Lab notes on a minibinder for phosphoglycerate mutase

The target is phosphoglycerate mutase from Betaproteobacteria.

Target sequence: MRLYLIRHGKPEVEPGVCYGSTDLRVSEPEHARVLASLLPALPHGLPVYCSPLQRCRALAVAIADANGSANAIVDPRLAEMDFGAWEMRPWQNISQAEVDAWAADVVHYRPGGGETVLEVATRVRDFHESLRAQSVQTAIVVCHAGSLRLLSQCPHYGSVAEVARHAAAVMHDIGYGTLSILDCQ

Starting binder, the first template: MSNEELEEEVRRLFREFLKQGYSLEVVMGKVWMRFAKRGDYLLIMEAYEIIKRLVEEERRKEERR

Modelled complex:
């Protein structure tokens, strides 16, 4: 199975603000830039899966339309991490004690009372396994930096905890609107 | 970027801000915000761990002066 993994474009939010589940928009100029950059590199006629959040869904719909695909398939398992009470706060305004608590246990800590990295990894792995169970050969997946990192580890580890741990260890810079190719055996 | 590349970038920024005369607390915040702007929480947390180590190393140097 081959996945064309896409990170959404730069959202309309002040740089350095924590967000995940907050349904942020992407500006029209940024959307156009990202779409123009991606389309020449994408095969035609592929199924398109996306996060329910508009920054991913709007891009996935535009790709599907331009690519002659069926409608984009919204999958809630692809959503970004929910940061609970941390959502829309500047990272620098989150207490050092809370950030230290997360750093001490990246996989199991629950930032802002939202999700854990383990919970996100679990639903992302379930999505990956559902594509394999459906015998999907090739697909486009429009998601977020965190969900993209976790997806990239799913072919390599049997344990969800190892998927979560290794996604943090792989530090390849994932820019806004970038394309990555994941080959799954 | 690999973990080695991330560590080198963090060390470079840390030294740059120290040379500008900021306190360790301010340097920590400034360096971390360079990564927070990328909106990539796993990268942000990895950078945070590296920065904490550099702050502790620098505090030990200051204690010896």
């Amino acid at each position: 199975m081959r996945l064309y993994l896409i990170r959404h474009g730069k959202p309309e939010v002040e740089p350095g603000v924590c967000y995940g589940s907050t349904d942020l928009r992407v500006s029209e100029p940024e959307h156009a830039r990202v779409l123009a950059s991606l389309l020449p590199a994408l095969p035609h006629g592929l199924p398109v899966y996306c996060s329910p959040l508009q920054r991913c869904r709007a891009l996935a719909v535009a790709i599907a339309d331009a690519n002659g695909s069926a409608n984009a398939i919204v999958d809630p398992r692809l959503a970004e991490m929910d940061f609970g009470a941390w959502e829309m706060r500047p990272w620098q305004n989150i207490s050092q004690a809370e950030v230290d608590a997360w750093a001490a246990d990246v996989v199991h800590y629950r930032p802002g009372g939202g999700e854990t990295v383990l919970e996100v990894a679990t639903r992302v792995r379930d999505f990956h396994e559902s594509l394999r169970a459906q015998s999907v050969q090739t697909a486009i997946v429009v998601c977020h930096a965190g969900s993209l990192r976790l997806l990239s580890q799913c072919p390599h580890y049997g344990s969800v905890a190892e998927v979560a741990r290794h996604a943090a260890a792989v530090m390849h810079d994932i820019g806004y609107g970038t394309l990555s190719i994941l080959d799954c055996q | 970027m690999s973990n080695e590349e991330l560590e080198e970038e963090v060390r470079r920024l840390f030294r740059e801000f120290l040379k500008q005369g900021y306190s360790l607390e301010v340097v920590m915040g400034k360096v971390w915000m360079r990564f927070a702007k990328r909106g990539d929480y796993l990268l942000i947390m990895e950078a945070y761990e590296i920065i904490k180590r550099l702050v502790e190393e620098e505090r030990r140097k200051e204690e010896r002066r």

Every structure and every outcome below is computed, not measured, so "better" and "worse" refer to predicted binding only.

1. The first candidate carries L42S + I44H, both in the binder's helix 3. In the template, Leu42 lies against the target's Val117, Arg149, Ala167 and Ala168, while Ile44 rests on the target's Trp91. Assessed computationally, L42S + I44H gives a binder that underperforms the template by a wide margin, so the template stays. The model cannot place this candidate reliably, so no new contacts can be read. The likely reason is that two greasy side chains give way to polar ones on a largely nonpolar surface; the pair does not show which mutation matters more.

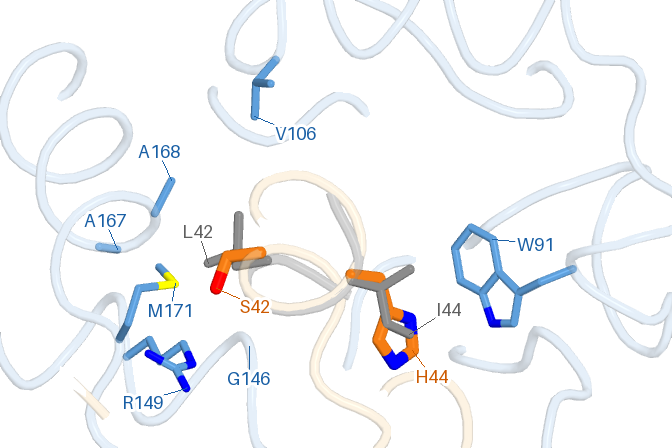
Close-up of L42S + I44H laid onto the earlier design's pose, near target residues Trp91, Arg149, Ala167 and Met171, with old side chains gray, new ones orange and the target's residues blue. Throughout, dashed lines are the polar contacts of just the one model drawn; the discussion ignores those that don't recur across predictions.

2. The next candidate is G39E + Y41W. Gly39, in the loop before helix 3, makes a backbone hydrogen bond to the target's Arg7. Tyr41, at the start of helix 3, sits among the target's Glu80, Met81, Phe83, Trp91, Trp102 and Gly146. Mutation: G39E + Y41W; predicted binding call: weakened relative to the template, which is kept. Glu39 keeps the bond to Arg7 and adds contacts with Gly16, Tyr19 and Tyr176, and Trp41 keeps Tyr41's neighbors while adding Val117. Elsewhere, the binder's Lys37 loses Pro15 and Arg38 loses its backbone bond to Tyr176. Those losses may outweigh the additions, but the contacts do not settle it.

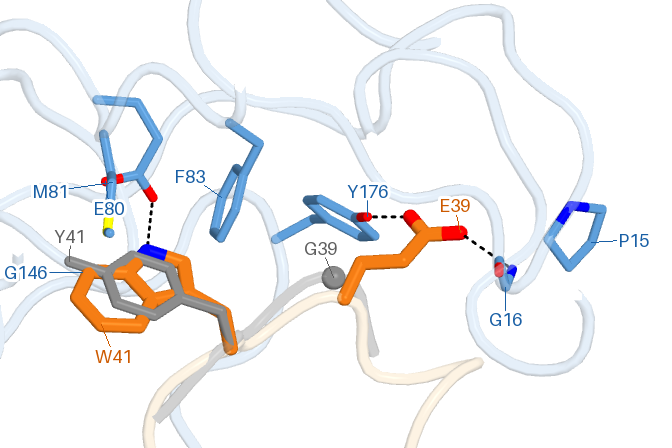
Close-up of G39E + Y41W with target residues Pro15, Gly16, Glu80, Met81, Phe83, Gly146 and Tyr176.

3. Y48N changes a helix 3 residue. Tyr48 packs against the target's Val99, Asp100 and Ala103 and also hydrogen-bonds to Asp100. As a result of Y48N, predicted affinity toward the target is lost, and the drop is large; the template is unchanged. Asn48 still hydrogen-bonds to Asp100 and gains another bond to Gln96, but the packing is gone, and the binder's Trp32 no longer touches Val99. The inference is that a small polar side chain cannot replace the broad aromatic surface of tyrosine here, even with its hydrogen bonds intact.

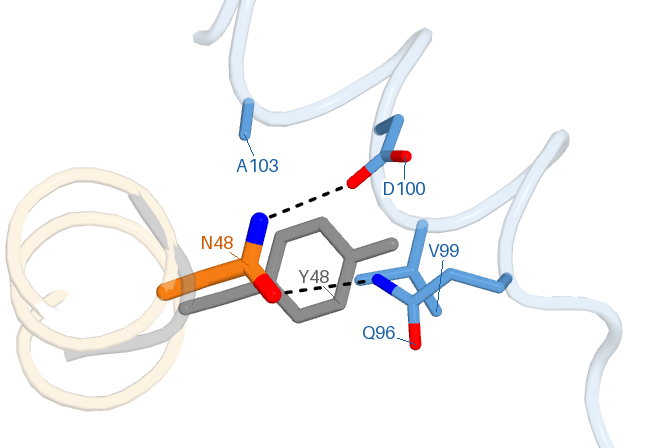
Close-up of Y48N with target residues Gln96, Val99, Asp100 and Ala103.

4. A36G trims a residue in helix 2. Ala36 packs its small methyl group against the target's Trp91. Entry: A36G, binder against the target, a predicted regression from the template, which therefore stays. Gly36 has only marginal contact with Gly16 and Trp91. Losing the methyl group probably costs nonpolar contact with the tryptophan, and glycine also tends to make a helix less stable.

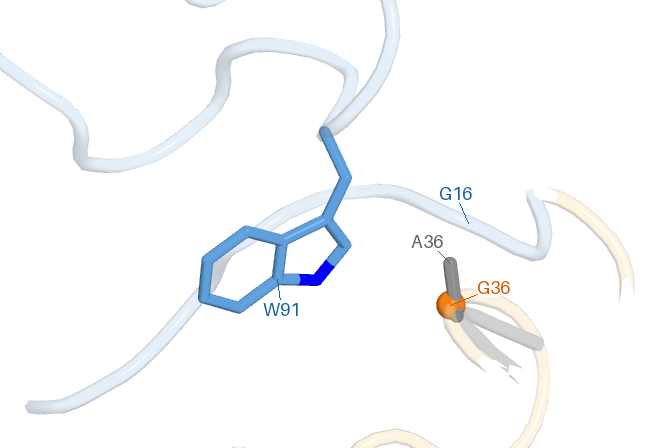
Close-up of A36G with target residues Gly16 and Trp91.

5. A36P returns to the same helix 2 position, where the template's Ala36 again meets the target's Trp91. The outcome of A36P is a large predicted loss of binding to the target, and the template carries on unaltered. No trustworthy placement emerges for this candidate. Proline usually disrupts a helix when placed within it, which is the likely problem, since helix 2 holds several contact residues in position.

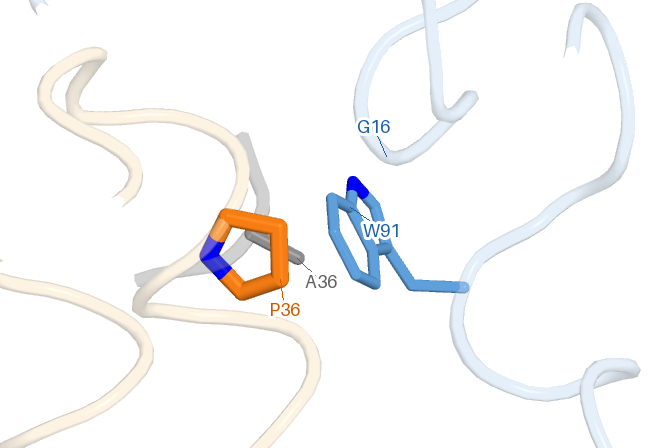
Close-up of A36P laid onto the earlier design's pose, with target residues Gly16 and Trp91.

6. R38Y replaces a residue at the end of helix 2. Arg38 meets the target through its backbone, which hydrogen-bonds to Arg7 and Tyr176. R38Y seems to leave predicted affinity intact, and the mutation is not carried forward. Tyr38 makes the same two backbone bonds. Because the backbone does the work here, the identity of the side chain probably matters little.

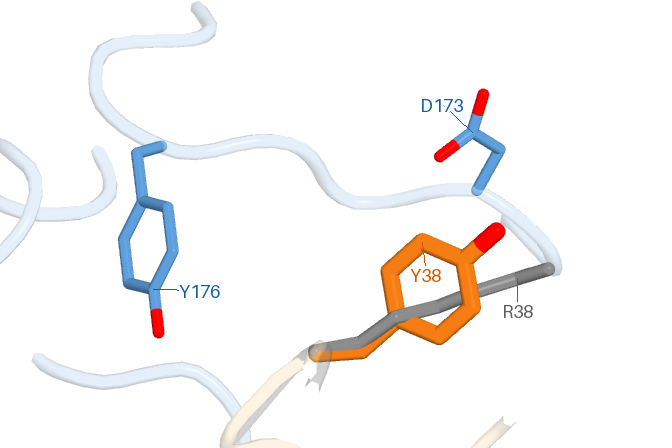
Close-up of R38Y with target residues Asp173 and Tyr176.

7. D40Y alters the loop between helices 2 and 3. Asp40 packs against the target's Ala145 and Arg149 and forms a salt bridge with Arg149. Assessed computationally, D40Y yields a binder that falls far below the template, which is retained. Tyr40 still packs on Ala145 and Arg149, reaches Gly146 and hydrogen-bonds to Arg149. However, the backbone bonds from the binder's Arg38 and Gly39 to the target disappear. The loss probably reflects a missing negative charge opposite Arg149, together with a disturbed loop.

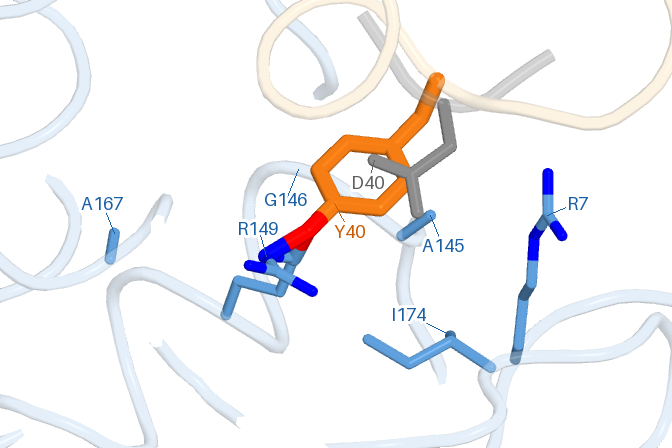
Close-up of D40Y with target residues Arg7, Ala145, Gly146, Arg149, Ala167 and Ile174.

8. Y48H revisits helix 3, where the template's Tyr48 packs on the target's Val99, Asp100 and Ala103 and hydrogen-bonds to Asp100. Mutation: Y48H; predicted binding call: weakened relative to the template, so nothing changes. His48 keeps the hydrogen bond to Asp100 and the packing on Val99 but gives up Ala103, and the binder's Trp32 again loses Val99. Histidine is aromatic but smaller than tyrosine, which may explain why it retains some of the packing yet still falls short.

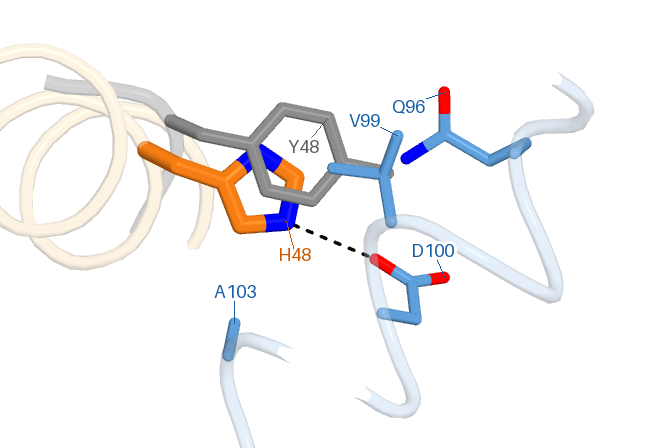
Close-up of Y48H with target residues Gln96, Val99, Asp100 and Ala103.

9. Y41R + E49D touches two places on helix 3. Tyr41 occupies the pocket formed by the target's Glu80, Met81, Phe83, Trp91, Trp102 and Gly146; Glu49 packs on the target's Ala103. As a result of Y41R + E49D, predicted affinity toward the target is lost by a large margin, and the template holds. The candidate has no dependable modelled pose. A charged arginine is probably a poor match for so many nonpolar neighbors, although the pairing leaves the share of each mutation open.

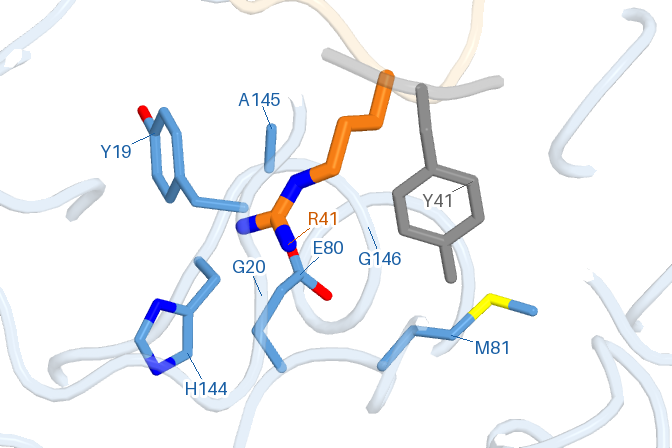
Close-up of Y41R laid onto the earlier design's pose, with target residues Tyr19, Glu80, Met81, Ala145 and Gly146.

10. L42R + L43V changes neighboring helix 3 residues. Leu42 packs on the target's Val117, Arg149, Ala167 and Ala168, and Leu43 on the target's Met171. Entry: L42R + L43V, binder against the target, a large predicted regression from the template, which remains in place. Again the model finds no pose worth trusting. Arginine at 42 would bring a positive charge close to the target's own Arg149, a plausible source of repulsion, but L43V cannot be excluded as a contributor.

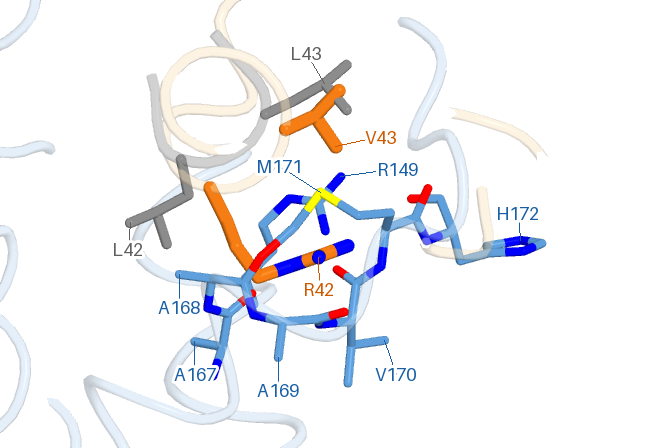
Close-up of L42R + L43V laid onto the earlier design's pose, with target residues Arg149, Ala167, Ala168, Val170 and Met171.

11. L42F + M45I also falls on helix 3. Leu42 has the contacts just described, and Met45 packs on the target's Val99, Trp102 and Ala103. The outcome of L42F + M45I is a predicted gain in binding to the target, and both mutations enter the template. Phe42 keeps all of leucine's contacts and adds Gly146 and Leu150. Ile45 keeps Trp102 and Ala103, exchanging Val99 for Val106. The larger nonpolar surface of phenylalanine is a likely contributor, but the two mutations are never separated.

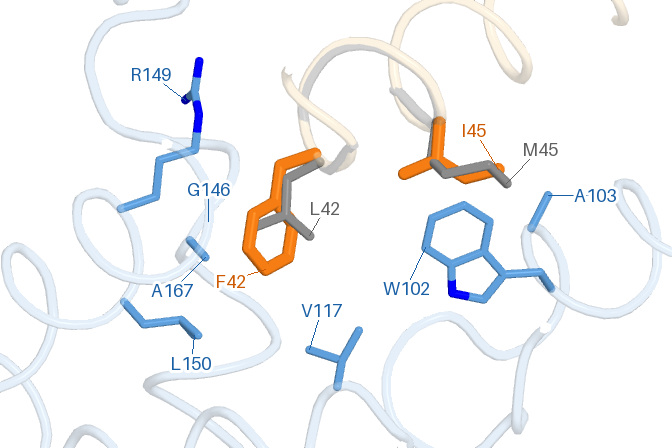
Close-up of L42F + M45I with target residues Trp102, Ala103, Val117, Gly146, Arg149, Leu150 and Ala167.

12. E56R lies further along helix 3, where Glu56 has no steady contact with the target. E56R seems to leave predicted affinity intact, and the template keeps its glutamate. Arg56 finds no steady partner either. Reversing a charge this far from the target apparently has little to act on.

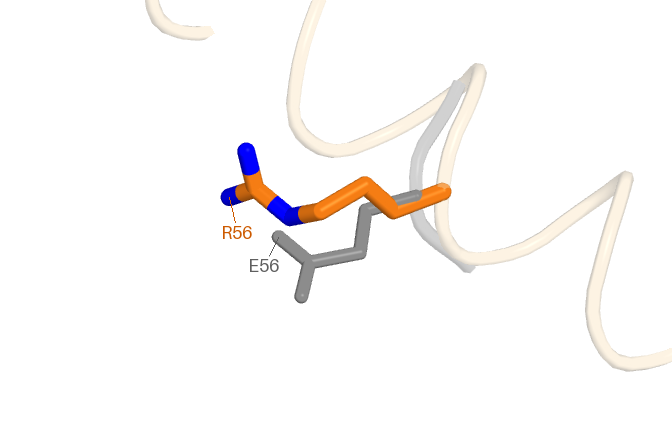
Close-up of E56R, with no target residue close enough to be drawn.

13. E49K tests the helix 3 residue that packs on the target's Ala103. Assessed computationally, E49K gives a binder that outperforms the template, and Lys49 joins Phe42 and Ile45 in it. Lys49 still packs on Ala103, while the binder's Glu46 picks up a contact with the target's Ala168. These modest changes do not fully explain the gain. The switch from negative to positive charge may suit this acidic neighborhood, which includes the target's Asp100, but no new salt bridge is modelled.

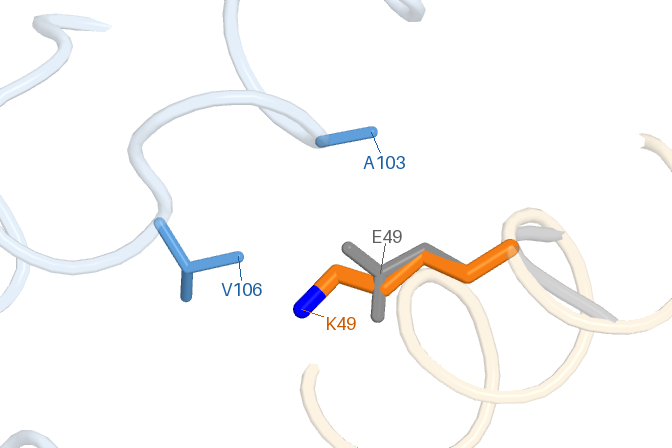
Close-up of E49K with target residues Ala103 and Val106.

14. K37D + Y41M pairs helix 2 with helix 3. Lys37 packs on the target's Pro15, and Tyr41 still fills its pocket from Glu80 to Gly146. Mutation: K37D + Y41M; predicted binding call: unchanged relative to the template, which keeps Lys37 and Tyr41. Asp37 stays against Pro15 and adds a backbone hydrogen bond to Tyr176. Met41 touches only Met81 and Phe83. Methionine is nonpolar too, which may be why the pocket tolerates it despite fewer contacts.

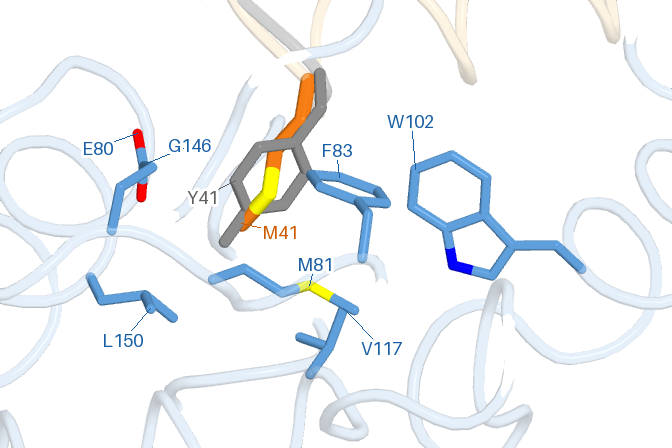
Close-up of Y41M with target residues Glu80, Met81, Phe83, Trp102, Val117, Gly146 and Leu150.

15. Y41M + K52R keeps to helix 3. Tyr41 has the same pocket contacts, and Lys52 forms a salt bridge with the target's Asp100. As a result of Y41M + K52R, predicted affinity toward the target is neither gained nor lost, and neither mutation is adopted. Met41 packs on Met81, Phe83 and Gly146. Arg52 preserves the salt bridge and adds packing on Gln96. Arginine carries the same positive charge as lysine, so the similar result is reasonable.

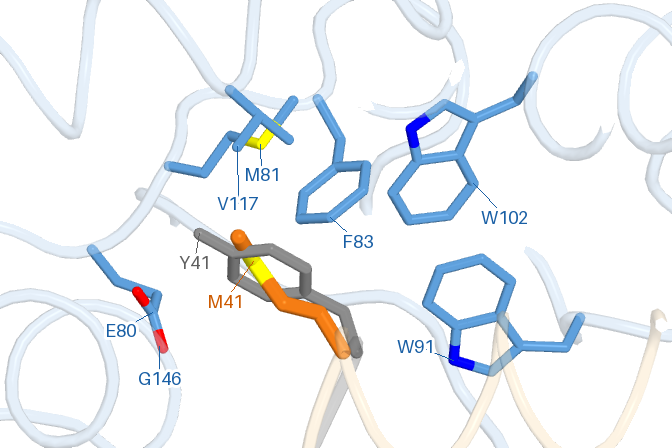
Close-up of Y41M with target residues Glu80, Met81, Phe83, Trp91, Trp102, Val117 and Gly146.

16. G29K + R38L sits on helix 2. Gly29 makes a backbone hydrogen bond to the target's Gln92, and Arg38 makes its backbone bonds to Arg7 and Tyr176. Entry: G29K + R38L, binder against the target, no predicted change from the template, which stands. Lys29 is left with only a faint contact with Gln92, whereas Leu38 retains both backbone bonds. As with tyrosine at 38, the side chain there seems to have little influence.

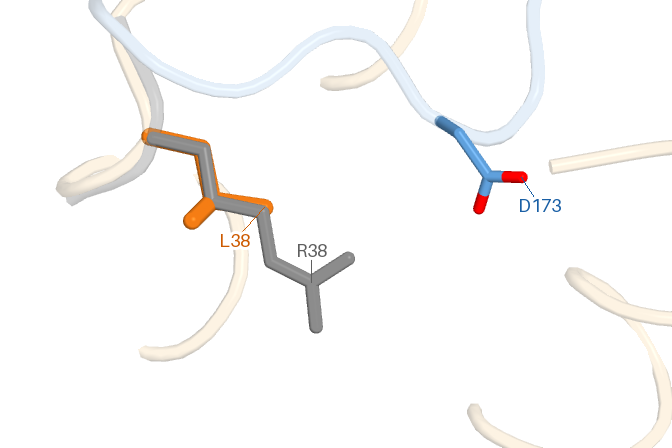
Close-up of R38L with target residue Asp173.

17. E5D + Y41W joins helix 1 to helix 3. Glu5 only grazes the target's His172, and Tyr41 sits in its usual pocket. The outcome of E5D + Y41W is no real change in predicted binding to the target, and the template is left alone. Asp5 has no steady contact. Trp41 keeps all of tyrosine's neighbors, adds Val117 and hydrogen-bonds to Glu80. Another large aromatic apparently suits the pocket, which casts more suspicion on G39E in the earlier pairing, though the template has since changed.

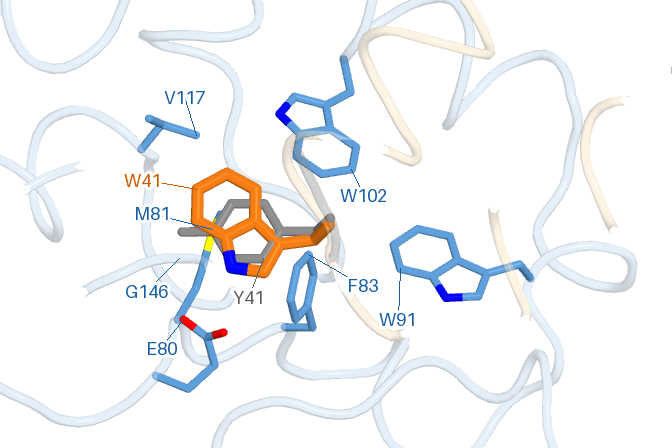
Close-up of Y41W with target residues Glu80, Met81, Phe83, Trp91, Trp102, Val117 and Gly146.

The best design overall is the template with L42F, M45I and E49K, predicted to bind better than the starting binder.

Final binder: MSNEELEEEVRRLFREFLKQGYSLEVVMGKVWMRFAKRGDYFLIIEAYKIIKRLVEEERRKEERR

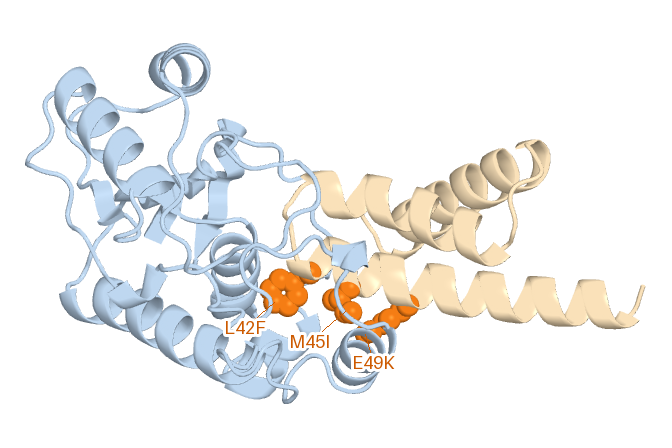
The whole final complex, with the target pale blue, the binder pale orange and the side chains that differ from the start shown as orange spheres.

What this target wants from a binder

The predictions favor a helix 3 with a nonpolar face. Position 42 calls for a bulky nonpolar side chain against Val117, Arg149, Leu150 and Ala167; phenylalanine does well there alongside Ile45, while serine and arginine appear only in pairs that lose heavily. Position 41 accepts tyrosine, tryptophan or methionine, but arginine is best avoided, with the caution that it was tried only with E49D. Position 48 wants tyrosine, because a hydrogen bond to Asp100 without the full aromatic packing is not enough.

Charge matters at the edges. Aspartate at 40 suits Arg149, a positive residue at 52 suits Asp100, and lysine at 49 is favored over glutamate for reasons the contacts leave partly open.

In helix 2, alanine at 36 fits against Trp91; glycine weakens the prediction and proline is far worse. Position 38 works through its backbone and tolerates varied side chains. Gly39 is best left alone, although its one replacement came with another mutation. Position 56, away from the target, offers little to gain.